# Nanobody design against a Mycolicibacterium DUF222 protein

The target is a DUF222 domain-containing protein from Mycolicibacterium.

Target sequence: MTSECDVAWELVECVRARLTIAELNNTYVNLGIGEFDAVIQAAMTVVERERLSVPDSLADMLHDWRLAHHPDGAAADRLTRQIAQCRLSSDFTMR

Starting nanobody, numbered sequentially along the chain: QVQLVESGGGLVQSGDSLRLSCTASGRIFSNSVLGWYRQAPGKRRELVADISINGRTTYADSVKGRFTISRDNTKDTVYLQMNSLKPEDTAVYYCNAIDAFTYEEYWGKGTQVTVSS

Predicted complex (target, then binder):
Amino acid sequence: MTSECDVAWELVECVRARLTIAELNNTYVNLGIGEFDAVIQAAMTVVERERLSVPDSLADMLHDWRLAHHPDGAAADRLTRQIAQCRLSSDFTMR
Amino acid sequence: QVQLVESGGGLVQSGDSLRLSCTASGRIFSNSVLGWYRQAPGKRRELVADISINGRTTYADSVKGRFTISRDNTKDTVYLQMNSLKPEDTAVYYCNAIDAFTYEEYWGKGTQVTVSS
């Protein structure tokens, strides 16, 4: 079972180079105080904006995380699209 | 193999309306987030509108107030009502479905919408 902390840190590694200064500050503050849910959601917005792909193992971890922490609601709807499309972002971004 | 089939595209004049439909060949929409995307020549495919399994909708700023997405799960169909069409809306429109539990993603082949001035 992969922890929310592990998901957050791995996802930040994928998006770090694309963060604005404000996003960088907020991300590392939230990592430091243990607000991993906020980190993941903000990072997924960056993944979507930049049309990045993530490794399949991380996408699987994000899938399980979303189902466990956001089973329904507006965040679940947004995250469902974001997570599905980062598995195939090379097709999505190149098309 | 599930196929999504769009219909309702065509050539219209500025100010006209069109209604796009997209139907799945299997019963996949009840657990799916549904969306309409468009791609103009030389541009990247962009989200136009989506609708959640619970009916929550999101629209691109450029279409807010003019376009309406809706779904009918009993027919496995999603619609895009496009009013007050502009030449800038000219694109191939694609239907998209993402199962919220398996994360399987489906795309249609697209339908051309052309708006002349």

All structures and outcomes here are model predictions, not experimental measurements.

## Step 1

Q: The binder's Ser52, in CDR2, packs against and hydrogen-bonds to target Asp77. What does Ser52Asn do?

A: Predicted affinity decreases sharply, and no reliable binding pose emerges. The larger amide may not fit where the hydroxyl sat. The starting design remains the baseline.

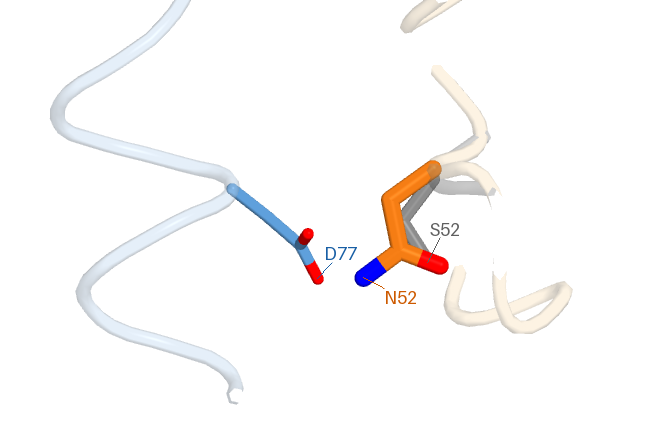
Ser52Asn near target Asp77, with the old side chain gray, the new one orange and target residues blue. These views use one predicted model apiece and draw its polar contacts as dashes; the description keeps to bonds found in a majority of the models.

## Step 2

Q: Val33 in CDR1 touches target Thr80, and the backbone of Ala100 in CDR3 hydrogen-bonds to target Arg66. How does Val33Leu/Ala100Arg fare?

A: It ranks better and becomes the baseline. Leu33 packs against target Arg81. Arg100 keeps the backbone bond and, despite Arg66's like charge, adds a salt bridge to target Asp72 and a hydrogen bond to the Pro71 backbone. Either replacement could be responsible.

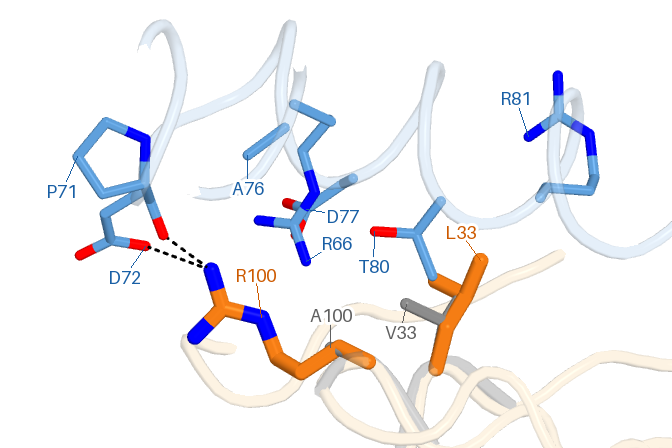
Val33Leu/Ala100Arg with target Arg66, Pro71, Asp72, Thr80 and Arg81.

## Step 3

Q: Ile98 in CDR3 rests on Arg81, Ala84 and Gln85 of a target helix. What follows from Ile98Asp?

A: The variant ranks far worse, with no dependable pose, and is dropped. Burying a charge here probably costs more than nearby Arg81 could repay.

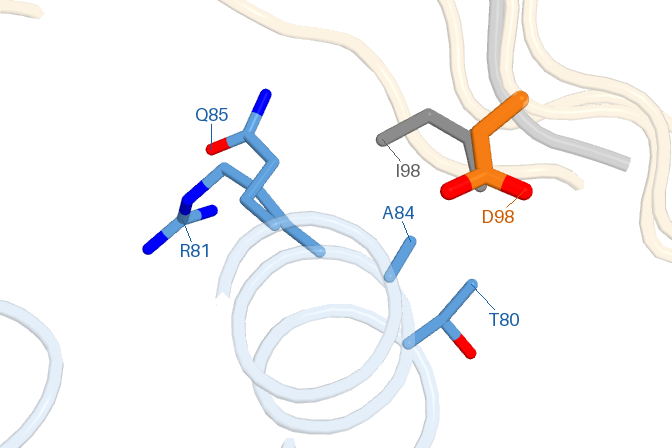
Ile98Asp beside target Thr80, Arg81, Ala84 and Gln85.

## Step 4

Q: What about Ile98Met, against the same helix?

A: This is expected to reduce affinity greatly, and the complex cannot be modelled with confidence. Methionine is also hydrophobic, so isoleucine's compact, branched shape may matter. Ile98 stays.

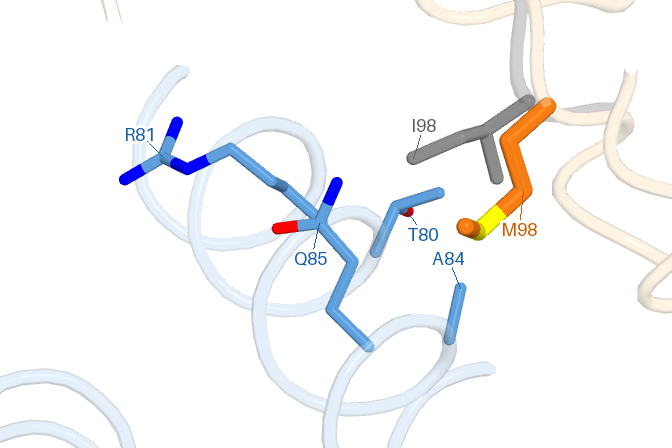
Ile98Met beside target Thr80, Arg81, Ala84 and Gln85.

## Step 5

Q: Asp50 in CDR2 forms a salt bridge with target Arg81, which Ile98 also touches. What is the effect of Asp50Ile/Ile98Phe?

A: The pair is expected to hurt badly, leaves the pose uncertain and is discarded. The lost charge, the bulky ring or both could be to blame.

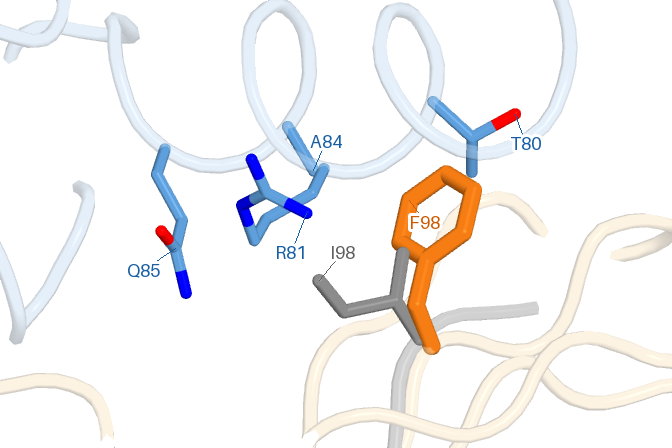
The Ile98Phe replacement with target Thr80, Arg81, Ala84 and Gln85.

## Step 6

Q: Arg56 in CDR2 forms a salt bridge with target Asp77, hydrogen-bonds to the Gly73 backbone and packs on Gly73 and Ala74. How does Arg56Gly compare?

A: It ranks worse, so Arg56 stays. Glycine makes no lasting contact, and a new one between binder Leu33 and target Asp77 apparently cannot compensate.

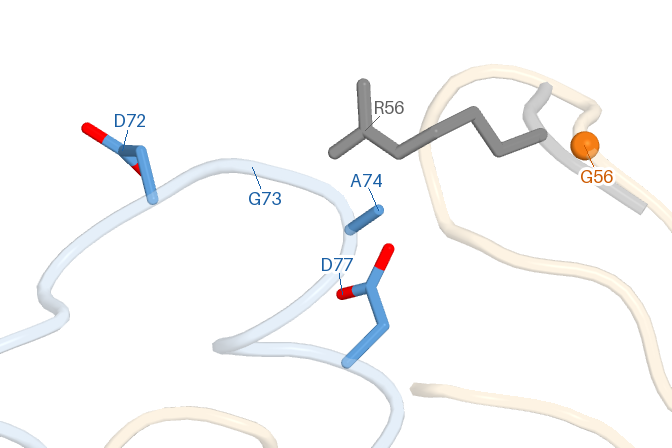
Arg56Gly with target Asp72, Gly73, Ala74 and Asp77.

## Step 7

Q: Binder Arg100 contacts target Pro71 and Asp72, and sits near the like-charged Arg66, bonding to it through the backbone. What does Arg100Val bring?

A: Predicted affinity increases, giving a new baseline. Val100 keeps the backbone bond and packs on target Thr80, while binder Leu33 gains contacts with target Asp77 and Thr80. Closer packing and relief from charge repulsion plausibly outweigh the lost salt bridge.

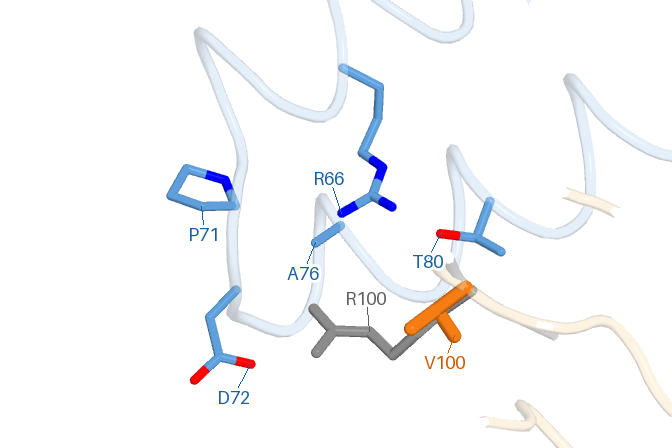
Arg100Val with target Arg66, Pro71, Asp72 and Thr80.

## Step 8

Q: Binder Leu33 now lies against target Asp77, Thr80 and Arg81. What happens with Leu33Asn?

A: Predicted affinity decreases steeply, with no trustworthy pose, and Leu33 is kept. Although these target residues are polar, their carbon atoms seem to suit a nonpolar partner.

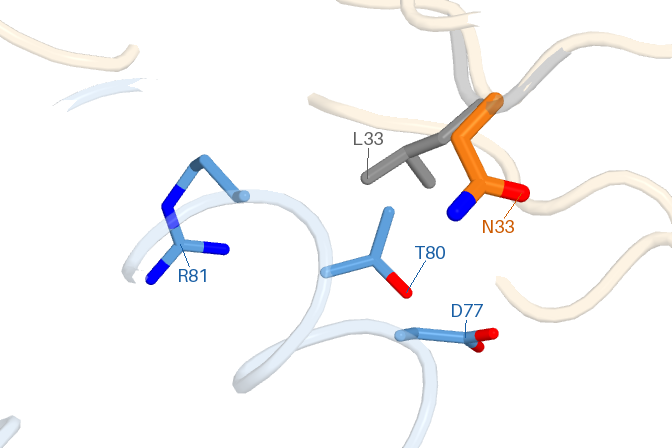
Leu33Asn beside target Asp77, Thr80 and Arg81.

## Step 9

Q: Binder Leu33 and Asp50 both contact target Arg81, by packing and by a salt bridge respectively. How does Leu33Phe/Asp50Pro do?

A: It ranks far worse, yields no convincing pose and is set aside. Phenylalanine may crowd the helix, while proline removes the charge and may distort the binder's strand. Their effects cannot be separated.

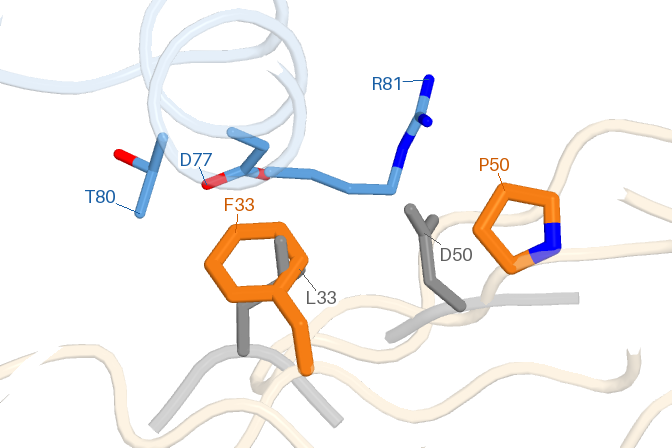
Leu33Phe/Asp50Pro with target Asp77, Thr80 and Arg81.

## Step 10

Q: Thr102 in CDR3 only grazes target His63. What comes of Thr102Met?

A: It is expected to hurt considerably, so Thr102 remains. Met102 finds no steady partner, and binder Leu33 loses its contacts with target Asp77 and Thr80. The local contacts do not explain so large a drop; threonine may help shape the loop.

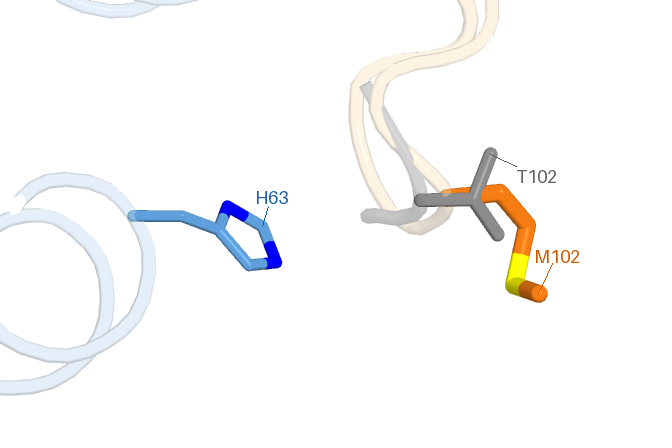
Thr102Met near target His63.

## Step 11

Q: In this baseline, binder Arg56 forms salt bridges with both target Asp72 and Asp77, besides contacting Gly73 and Ala74. What does Arg56Asn do?

A: It is expected to reduce affinity and is not kept. Asn56 merely brushes Asp77, and binder Asn54 loses its hydrogen bond to target Asp72. A short, neutral amide seems a poor match for this acidic patch.

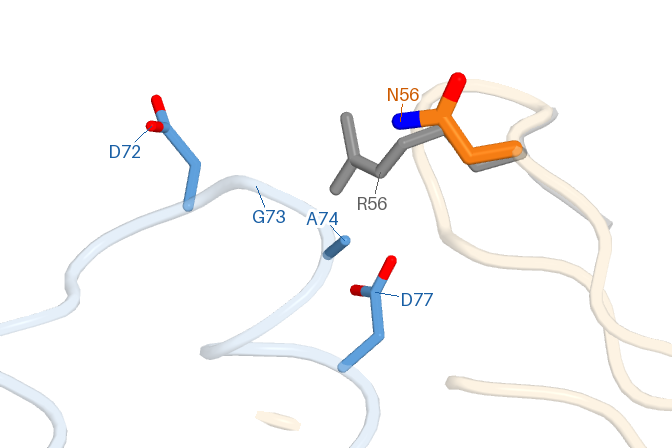
Arg56Asn with target Asp72, Gly73, Ala74 and Asp77.

## Step 12

Q: How does Arg56His fare at the same patch?

A: This variant ranks worse, leaving the baseline unchanged. His56 holds no stable contact, and the binder's Asn54 again loses its bond to target Asp72. Histidine, shorter and mostly uncharged, probably cannot span the two aspartates.

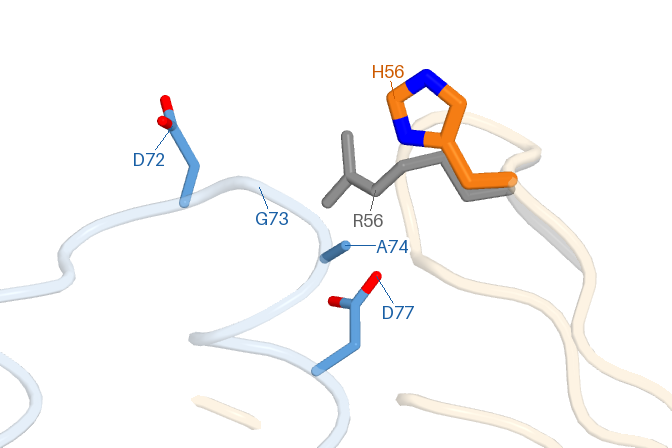
Arg56His with target Asp72, Gly73, Ala74 and Asp77.

## Step 13

Q: And Arg56Met, facing those same target residues?

A: Predicted affinity decreases, and Arg56 is retained. Met56 packs on target Ala74, but both salt bridges and the binder's Asn54 hydrogen bond disappear. Length without positive charge appears insufficient.

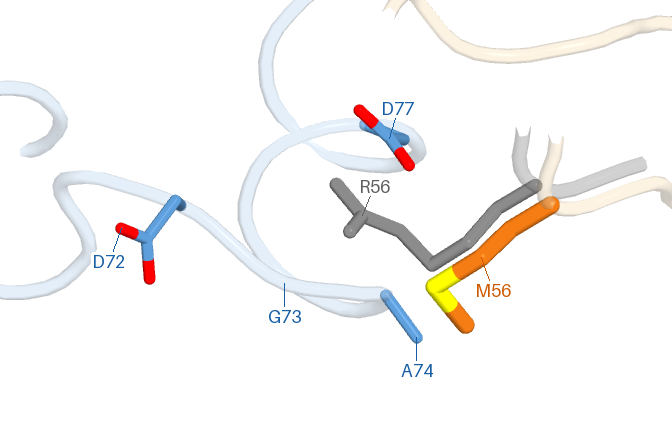
Arg56Met with target Asp72, Gly73, Ala74 and Asp77.

## Step 14

Q: Tyr103 in CDR3 packs on target His63, Thr80, Ile83 and Ala84 and hydrogen-bonds to Arg66. What is the result of Tyr103Asn?

A: It is expected to enhance affinity and becomes the baseline. Asn103 still touches target His63 and Ala84, and now hydrogen-bonds to Arg87 and the Thr80 backbone. These bonds may be worth more than the ring's broader packing.

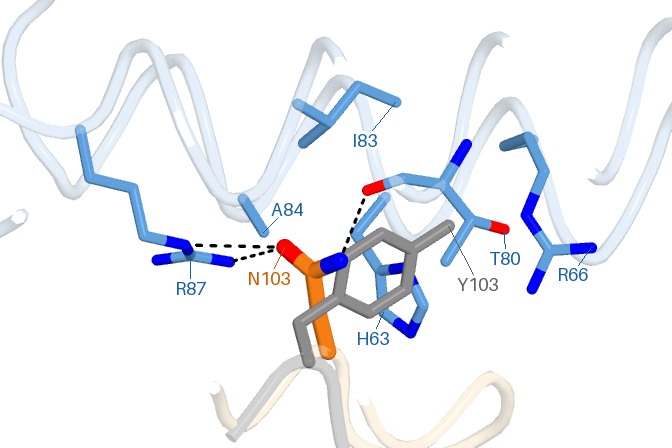
Tyr103Asn with target His63, Arg66, Thr80, Ile83, Ala84 and Arg87.

## Step 15

Q: Binder Arg56 bridges target Asp72 and Asp77, while Ile98 now packs on target Thr80, Arg81 and Ala84. How does Arg56Asn/Ile98Met compare?

A: The combination ranks far worse, has no reliable pose and is dropped. Each replacement was unfavorable alone in an earlier baseline, so both probably contribute.

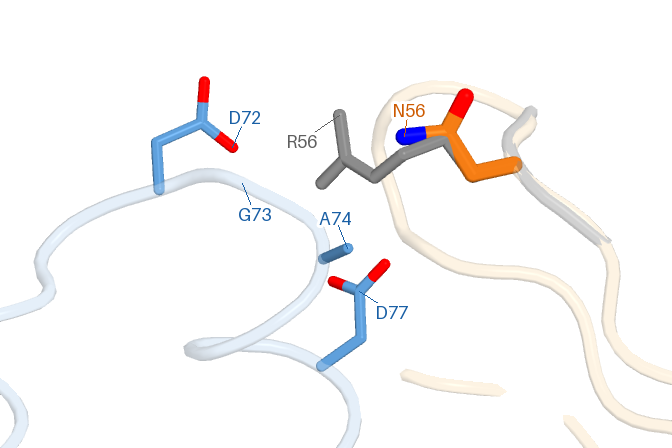
The Arg56Asn replacement with target Asp72, Gly73, Ala74 and Asp77.

## Step 16

Q: Binder Asp50 still forms its salt bridge with target Arg81. What does Asp50Gln do?

A: Predicted affinity decreases greatly, and the pose becomes uncertain, so Asp50 stays. Glutamine is longer and neutral, suggesting that the site depends on aspartate's charge, its size or both.

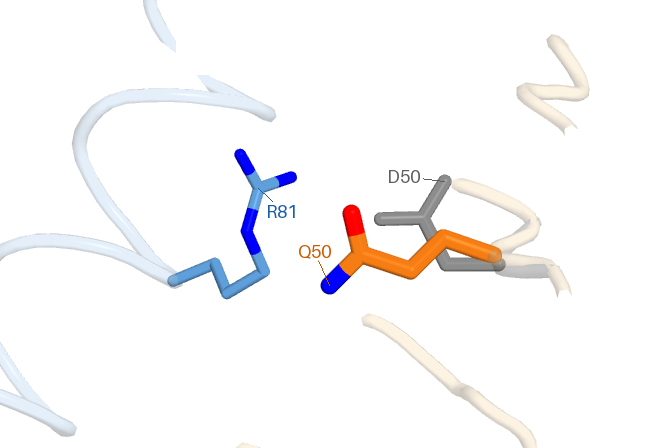
Asp50Gln beside target Arg81.

## The resulting design

The best design comes from step 14 and carries Val33Leu/Ala100Val/Tyr103Asn relative to the start. It ranks far better than the starting nanobody, and its interface is predicted with confidence.

Final sequence: QVQLVESGGGLVQSGDSLRLSCTASGRIFSNSLLGWYRQAPGKRRELVADISINGRTTYADSVKGRFTISRDNTKDTVYLQMNSLKPEDTAVYYCNAIDVFTNEEYWGKGTQVTVSS

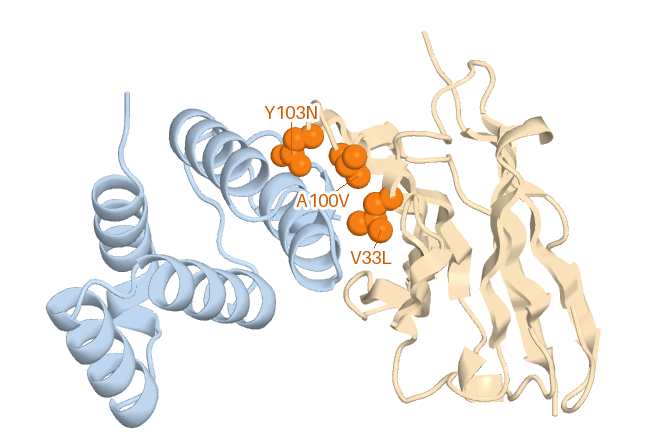
The whole final complex, with the target pale blue, the binder pale orange and side chains that differ from the start as orange spheres.

## What this target wants from a binder

The predictions favor two charged anchors on the binder: Asp50 against target Arg81, and Arg56 against target Asp72 and Asp77. Between and beside them, they favor midsized aliphatic side chains on the target helix running from Asp77 to Ala84, namely Leu33, Ile98 and Val100. Small polar residues suit the rest: Ser52 at target Asp77, Asn103 at target Thr80 and Arg87, and Thr102 despite its scant contact.

The binder's Tyr37, Glu105 and Trp107 also meet the target around Gln85, Ser90 and Phe92, but were never varied, so their importance is unknown.

The predictions argue against neutralizing either anchor, putting asparagine at binder position 33 or 52, or methionine at 102. At position 98, even a hydrophobic substitute such as methionine is expected to hurt badly. At position 100, valine is favored over arginine, even though arginine offers an extra salt bridge.